The target was papillomavirus protein E6.

Target sequence: MAEVCPVRLDDFCNYYCVSLFDLSLPCIFCKFICDLQDLASFHLKRLSIVWRSGNPFICCRKCVRLSALYEAENYCVCVVKASALEGLLHKSLQSITIRCLCCYQLLDLCEKLDCCVRDENFSLVRGTWRGPCRTCISK

Starting antibody Fv, numbered sequentially along each chain: VH: EVTLKESGPALVKPTQTLTLTCTFSGFSLDTPGIMVGWIRQPPGKALEWLANILWNDYKYYNPSLKNRLTISKDTSKNQVVLTMTNMDPVDTATYYCARLLQNYFAVWGQGTMVTVSS VL: DIQMTQSPSSLSASVGDRVTITCLASEDIKNALAWYQQKPGKAPKLLIYAASTLQSGVPSRFSGSGSGTDYTLTISSLQPEDFATYYCQQYESMTLTFGGGTKVEIK

In silico complex, binder last:
Amino acid sequence: MAEVCPVRLDDFCNYYCVSLFDLSLPCIFCKFICDLQDLASFHLKRLSIVWRSGNPFICCRKCVRLSALYEAENYCVCVVKASALEGLLHKSLQSITIRCLCCYQLLDLCEKLDCCVRDENFSLVRGTWRGPCRTCISK
Amino acid sequence: EVTLKESGPALVKPTQTLTLTCTFSGFSLDTPGIMVGWIRQPPGKALEWLANILWNDYKYYNPSLKNRLTISKDTSKNQVVLTMTNMDPVDTATYYCARLLQNYFAVWGQGTMVTVSS
Amino acid sequence: DIQMTQSPSSLSASVGDRVTITCLASEDIKNALAWYQQKPGKAPKLLIYAASTLQSGVPSRFSGSGSGTDYTLTISSLQPEDFATYYCQQYESMTLTFGGGTKVEIK
């Protein structure tokens, strides 16, 4: 029988017929059980469940932030002006996935455009473009 | 309906090992994301968390008691077992098992009183 | 470990009174807080989780509020069945900890 390991949190809940409100999953880094806010954040950021030896792990908000900062520091391969990215990729900003350097939040179109207006940069980190989100730009 | 019931000895002598069994119904520890834990309450005092066990056998212990506690499960019997070594009179308490949702205790058993004395 | 300080340790109130119980955490617990009611000789019962979310079947006279380190349980109009001991519990850290409890007695 084929092994099924859902990688999206909503797919996990549907497959096992469990409610997000009843779900206790550990963080891959700190091993603590993620609370409802961690689960919601993980889902909204479109993060993927990590399966280790048949055990599902997610990532709490604290460890997501620590991991994002570590990756930006250690795995940045290039930096480009925000205004140049559409031309470089031959894609609209709306269609380009950009995550926050600090908290991994998906940038909405307004955040992407704001980066262009403010002459900010986007960094390519582990195959994903990164920039400042509105929450982290003031930090 | 989710229910849990604790069972074990009412009286234990100092230095002995306590073994408590939580028998539950209305859910299975084979269901991904399910967690059961143990809490105790000395007479007239506050609640103290002891240990949790996750459906995939992952275990969490109160650091102050970690060296004395062992938690295990038998999913075929719908049971969780807590073992606490080297009992002392200060360990006299009512012991509860409970079903957790994201680290808070949603449904509690009735509790079992354990007295530690010579 | 995160220490939880409850106040008052006990209070006396009349039916119909508004009752307020406070829980203070030693550090920011980001609304990872539950409230429990315990009647004499009974197991605790969950009232509130996530600081302000009312558990199903709990009367609407119970409410939770607060943020950061300071949290409050409020009973808007005390009923005879509400005299009990109330506990807060934080679940922000790996070590789950409870407050010392607040005993609510009828005057």

All structures and outcomes described here were computed, and none was tested by experiment.

The first candidate, VL K30->D, ranked better than the starting design and became the incumbent. The lysine, in CDR-L1, had met the target only through a hydrogen bond from its backbone to E6 Q37. The aspartate instead formed a salt bridge with target R61, and VL E92 gained another with target K62, while VH Q102 lost its contact with target L36. The new ion pairs with this basic stretch of helix plausibly accounted for the gain.

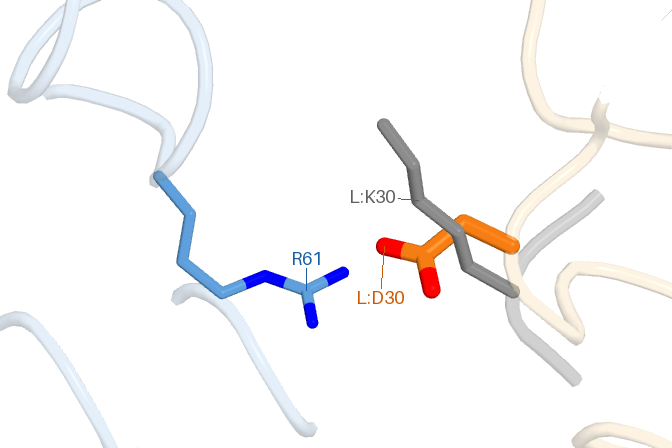
VL K30->D beside target R61, with the old side chain in gray, the new one in orange and the target in blue. Only one of the repeated predictions is pictured each time, with dashes for its possible hydrogen bonds; the discussion ignores those that don't recur across predictions.

VH Y60->L, in CDR-H2, was predicted to diminish binding. The tyrosine had both rested against target I33 and hydrogen-bonded to the backbone of target K31. Leucine kept only the nonpolar contact. VH Y58 took over the bond to K31 and settled against target P26 and I33, while VH L54 lost touch with P26. This rearrangement apparently did not make up for the loss of the tyrosine's ring and hydroxyl.

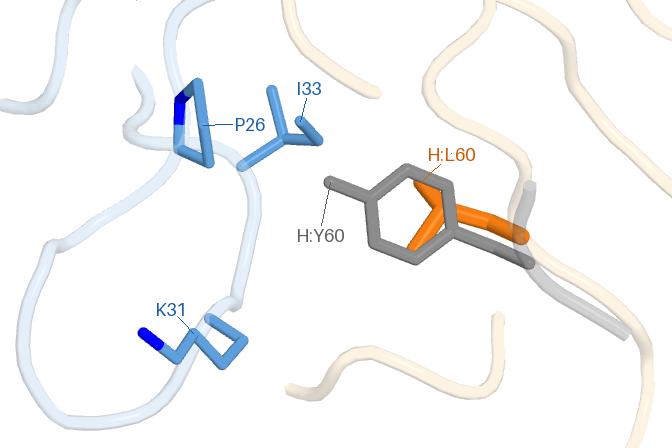
VH Y60->L with target P26, K31 and I33.

VH G33->N came out far behind the incumbent. This CDR-H1 glycine had made a backbone-to-backbone hydrogen bond with target S24, which requires the two main chains to approach closely. With asparagine, the complex could not be modelled reliably, so there were no new contacts to read. A likely explanation was that the site left no room for a side chain.

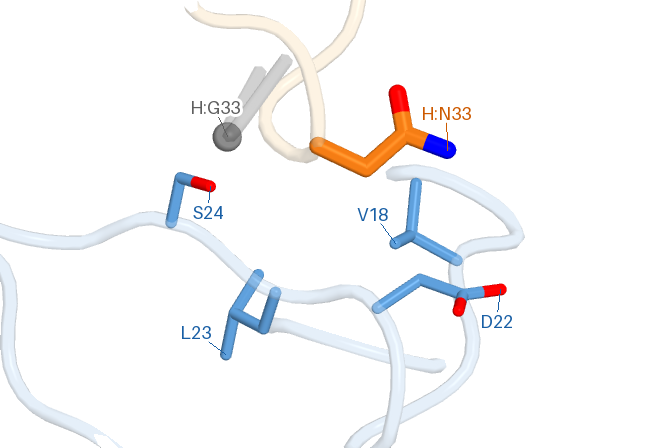
VH G33->N near target V18, D22, L23 and S24.

A different replacement of the CDR-H2 tyrosine, VH Y60->T, ranked far worse, and the prediction gave no dependable placement of the Fv. Threonine carries a hydroxyl, but on a short, branched side chain. It probably could neither reach the backbone of target K31 nor cover target I33, which would fit the smaller setback with leucine, where the I33 contact survived.

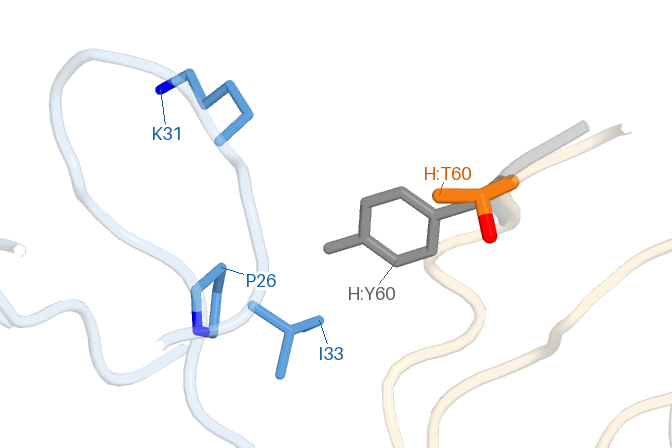
VH Y60->T alongside target P26, K31 and I33.

With VH G33->I, predicted binding diminished sharply. The binding geometry became too uncertain to tell whether the backbone bond to target S24 remained. Since a nonpolar side chain had now fared as poorly as a polar one, the trouble seemed to be added bulk, or the loss of glycine's backbone freedom, more than polarity.

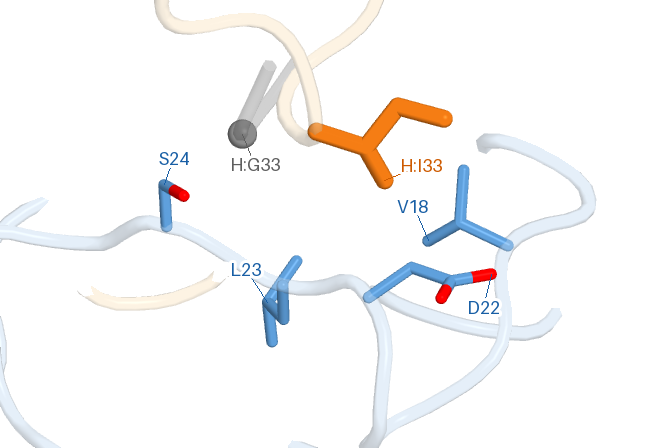
VH G33->I near target V18 and the loop from D22 to S24.

The candidate VH L54->F fell far behind in the prediction. In the incumbent, this CDR-H2 leucine lay against target P26 and I33, a nonpolar patch well suited to an aliphatic side chain. Phenylalanine is also hydrophobic, but larger and more rigid, and no trustworthy model of its complex emerged. The ring may have been too big for the space that leucine filled.

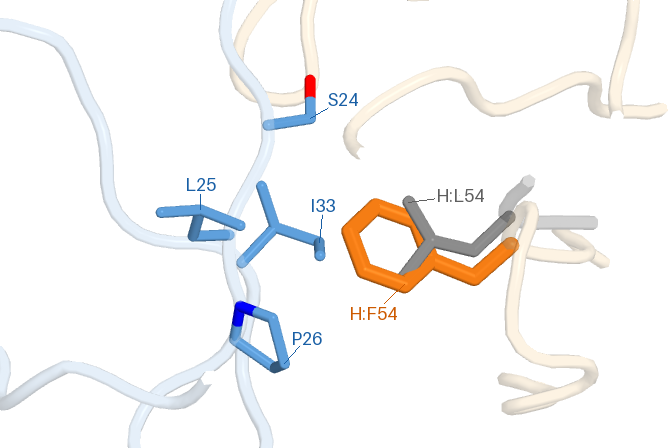
VH L54->F with target S24, L25, P26 and I33.

VL E92->T, in CDR-L3, ranked about level with the incumbent and was not kept. The glutamate's salt bridge with target K62 became a hydrogen bond from threonine to the same lysine, and VH Q102 regained its contact with target L36. A neutral polar partner for K62 thus appeared to serve about as well as a charged one.

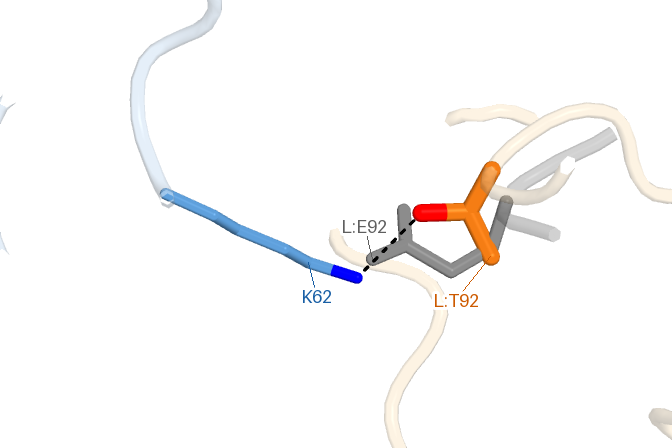
VL E92->T next to target K62.

The combination VH G33->A + VH N103->Y + VL S93->D ranked far worse. Beforehand, VH G33 had bonded to the backbone of target S24, VH N103 in CDR-H3 had both contacted target I33 and bonded to its backbone, and VL S93 in CDR-L3 had only grazed target F32. The altered Fv could not be placed with any certainty. Losing the glycine was a reasonable suspect, given the other replacements there, but the effects of the three changes could not be separated.

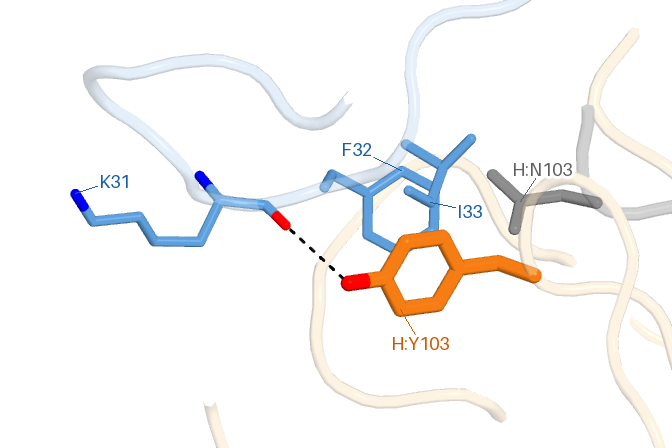
VH N103->Y with target K31, F32 and I33.

VL M94->L came out behind the incumbent. Both methionine and leucine at this CDR-L3 position leaned on the ring of target F32, and nothing changed elsewhere, so the contacts did not explain the result. Possibly the branched leucine fitted against the ring less comfortably than a longer, more flexible chain.

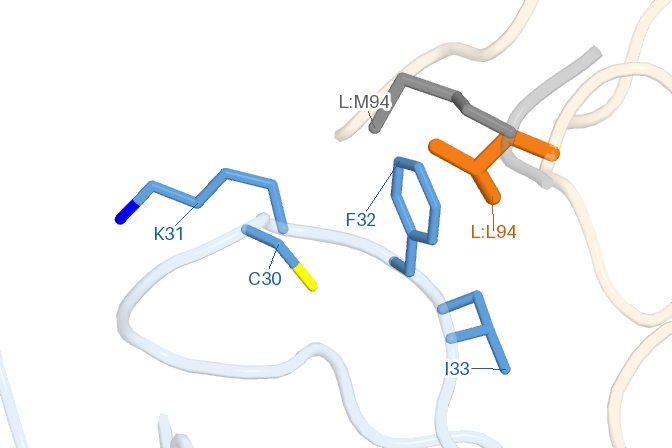
VL M94->L beside the target loop from C30 to I33, including F32.

Together, VH Y58->E + VL E92->D + VL M94->Q left predicted binding essentially unchanged, and the incumbent stayed. VH Y58 had been in contact with target F57, whereas glutamate found no consistent partner. The shorter acid at VL 92 preserved the salt bridge with target K62, and glutamine at VL 94 still lay against target F32. Elsewhere, VH L54 lost target P26, and VH N103 lost its bond to the backbone of target I33. The level outcome could have reflected either neutral changes or gains and losses that cancelled.

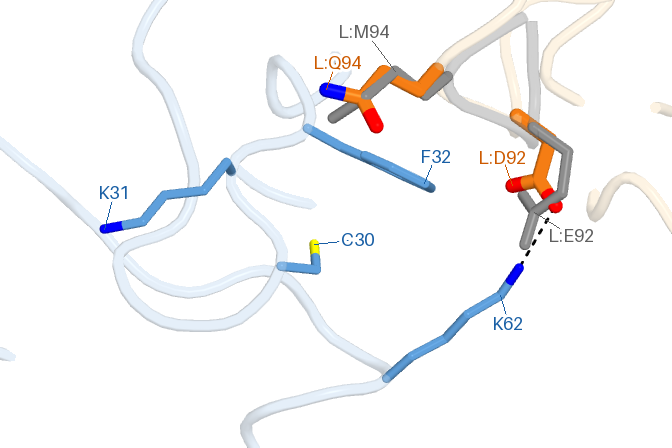
VL M94->Q + VL E92->D with target C30, K31, F32 and K62.

On its own, VL M94->Q was predicted to boost binding, and this candidate became the incumbent. Glutamine kept methionine's contact with target F32 and added a hydrogen bond to the backbone of target I33, while VH N103 gave up its own bond to that residue. Glutamine is unbranched and about as long as methionine, but ends in an amide, which probably suited a loop offering both an aromatic ring and exposed main chain. The result suggested that the accompanying replacements in the previous candidate had masked a benefit.

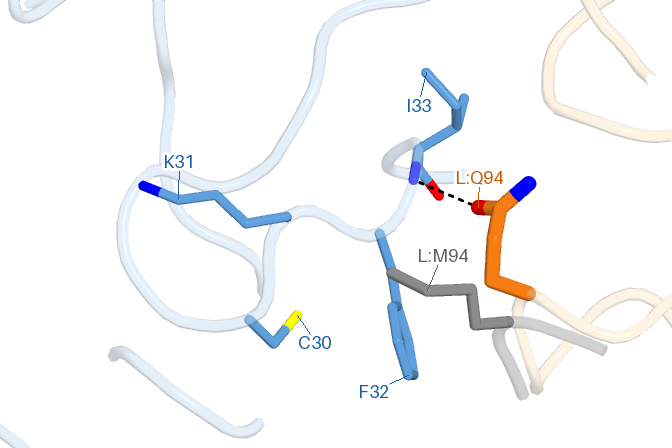
VL M94->Q against target C30, K31, F32 and I33.

VH Y58->L + VH L101->H + VL D30->R came out ahead in the prediction, and all three were carried forward. Leucine at VH 58 sat against target P26, where tyrosine had touched target F57. Histidine at VH 101, in CDR-H3, kept the contact with target D22 and added a hydrogen bond that a leucine side chain cannot make. Arginine at VL 30 lost the aspartate's salt bridge with target R61 and its backbone bond to target Q37, and lay along target K62, close to the positive charges of both R61 and K62. VH N56 also lost its hydrogen bond to target N55. The VH changes may have outweighed an electrostatic cost at VL 30, but none of the three was tested alone.

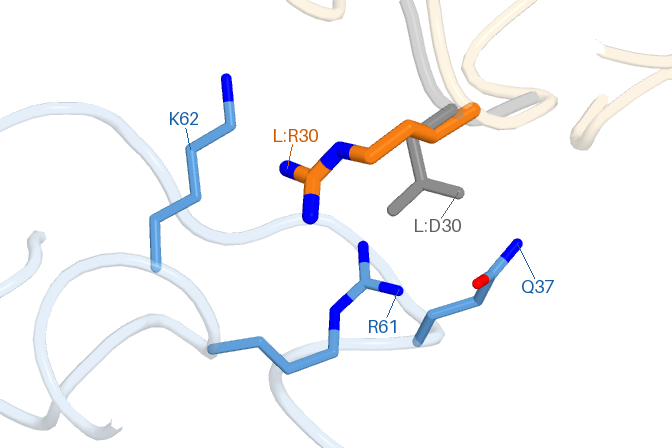
VL D30->R near target Q37, R61 and K62.

Against this new incumbent, VH M35->H ranked far worse. The CDR-H1 methionine had nestled against target S24 and I33, residues that several other binder positions also engaged. The histidine candidate yielded no reliable arrangement of the complex. A rigid, polar ring was presumably a poor substitute for a pliable, nonpolar chain in such close quarters.

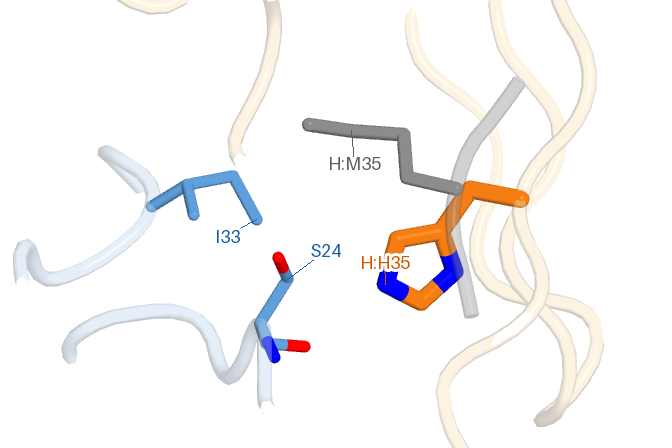
VH M35->H with target S24 and I33.

Predicted binding diminished with VH L100->R, in CDR-H3. Leucine had only brushed target D22 and S24, and arginine made similarly faint contact with target S24 and I33. Around it, VH R99 gained a salt bridge with target D22, VH N56 recovered its bond to target N55, VH Q102 met target L23, and VL E92 no longer sat near the like charge of target D35. However, VH L54 came away from target S24 and P26. That lost packing, or the cost of bringing a charge into the interface, may have outweighed the gains.

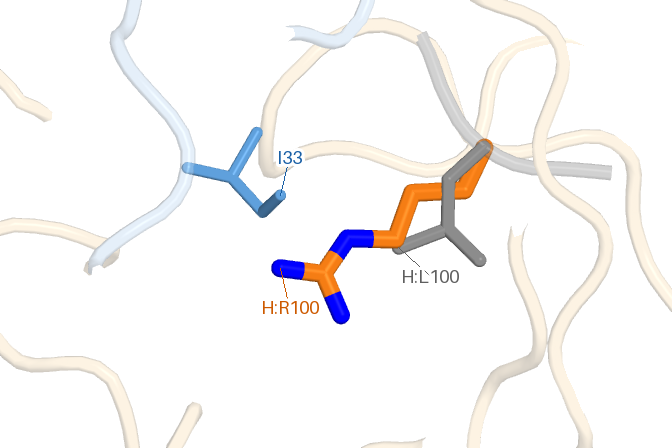
VH L100->R near target I33.

VH P32->F made no clear difference to the ranking, so proline was retained. In CDR-H1, it had rested on target F12 and Y16. Phenylalanine kept both and extended to target W51 and P56, while VH W55 added a contact with target P26 and a hydrogen bond to target N55. This aromatic patch evidently had room for a larger residue, though the contacts did not reveal why filling it brought no advantage.

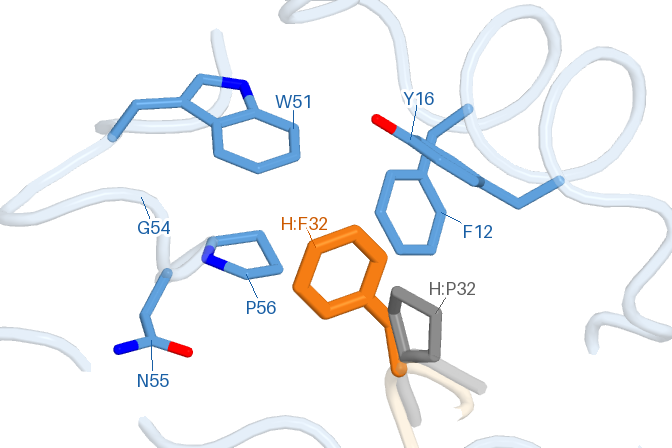
VH P32->F among target F12, Y16, W51, G54, N55 and P56.

The framework replacement VL Y49->F ranked about the same as the incumbent and was not adopted. Tyrosine had made only glancing contact with target F21 and L36, and phenylalanine skimmed L36 alone. The hydroxyl seemed to contribute little at this edge of the interface.

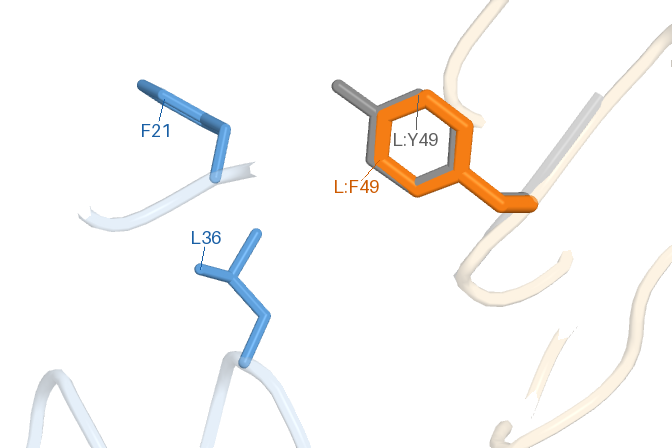
VL Y49->F beside target F21 and L36.

The best design overall carried VH Y58->L + VH L101->H + VL K30->R + VL M94->Q relative to the start, with VL 30 having passed through aspartate. It ranked far better than the starting Fv, and its interface was predicted with moderate confidence.

Final sequence: VH: EVTLKESGPALVKPTQTLTLTCTFSGFSLDTPGIMVGWIRQPPGKALEWLANILWNDLKYYNPSLKNRLTISKDTSKNQVVLTMTNMDPVDTATYYCARLHQNYFAVWGQGTMVTVSS VL: DIQMTQSPSSLSASVGDRVTITCLASEDIRNALAWYQQKPGKAPKLLIYAASTLQSGVPSRFSGSGSGTDYTLTISSLQPEDFATYYCQQYESQTLTFGGGTKVEIK

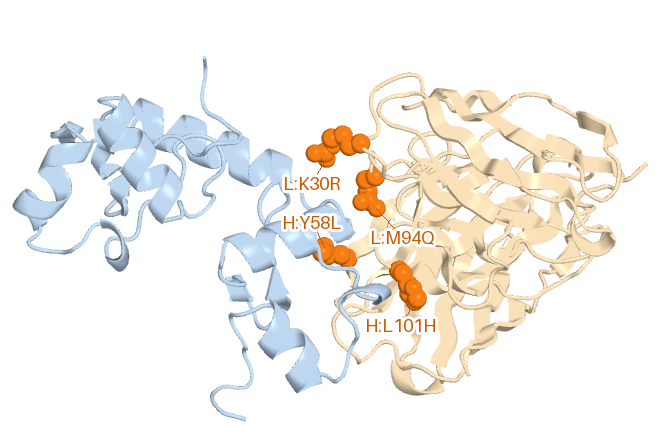
The whole final complex, with E6 in pale blue, the Fv in pale orange and the side chains that differ from the start as orange spheres.

Overall, the predictions favored a binder that fitted closely against the E6 loops around S24 and I33 and hydrogen-bonded to their main chain. The most sensitive positions called for glycine at VH 33, a flexible nonpolar methionine at VH 35, an aliphatic leucine at VH 54, and tyrosine at VH 60 to span target I33 and the K31 backbone. VH Q102, never varied, bonded to the backbone of target L20, F21 and L23. Glutamine was preferred at VL 94, where it combined contact with target F32 and a bond to the I33 backbone.

Leucine at VH 58, a hydrogen-bonding histidine at VH 101 and arginine at VL 30 were favored only as a set. The one isolated comparison at VL 30 preferred aspartate to lysine near target R61. There was latitude for threonine at VL 92 and for phenylalanine at VH 32 or VL 49. The predictions argued against adding a side chain at VH 33, putting rings at VH 35 or VH 54, shortening VH 60, and introducing arginine at VH 100 or leucine at VL 94.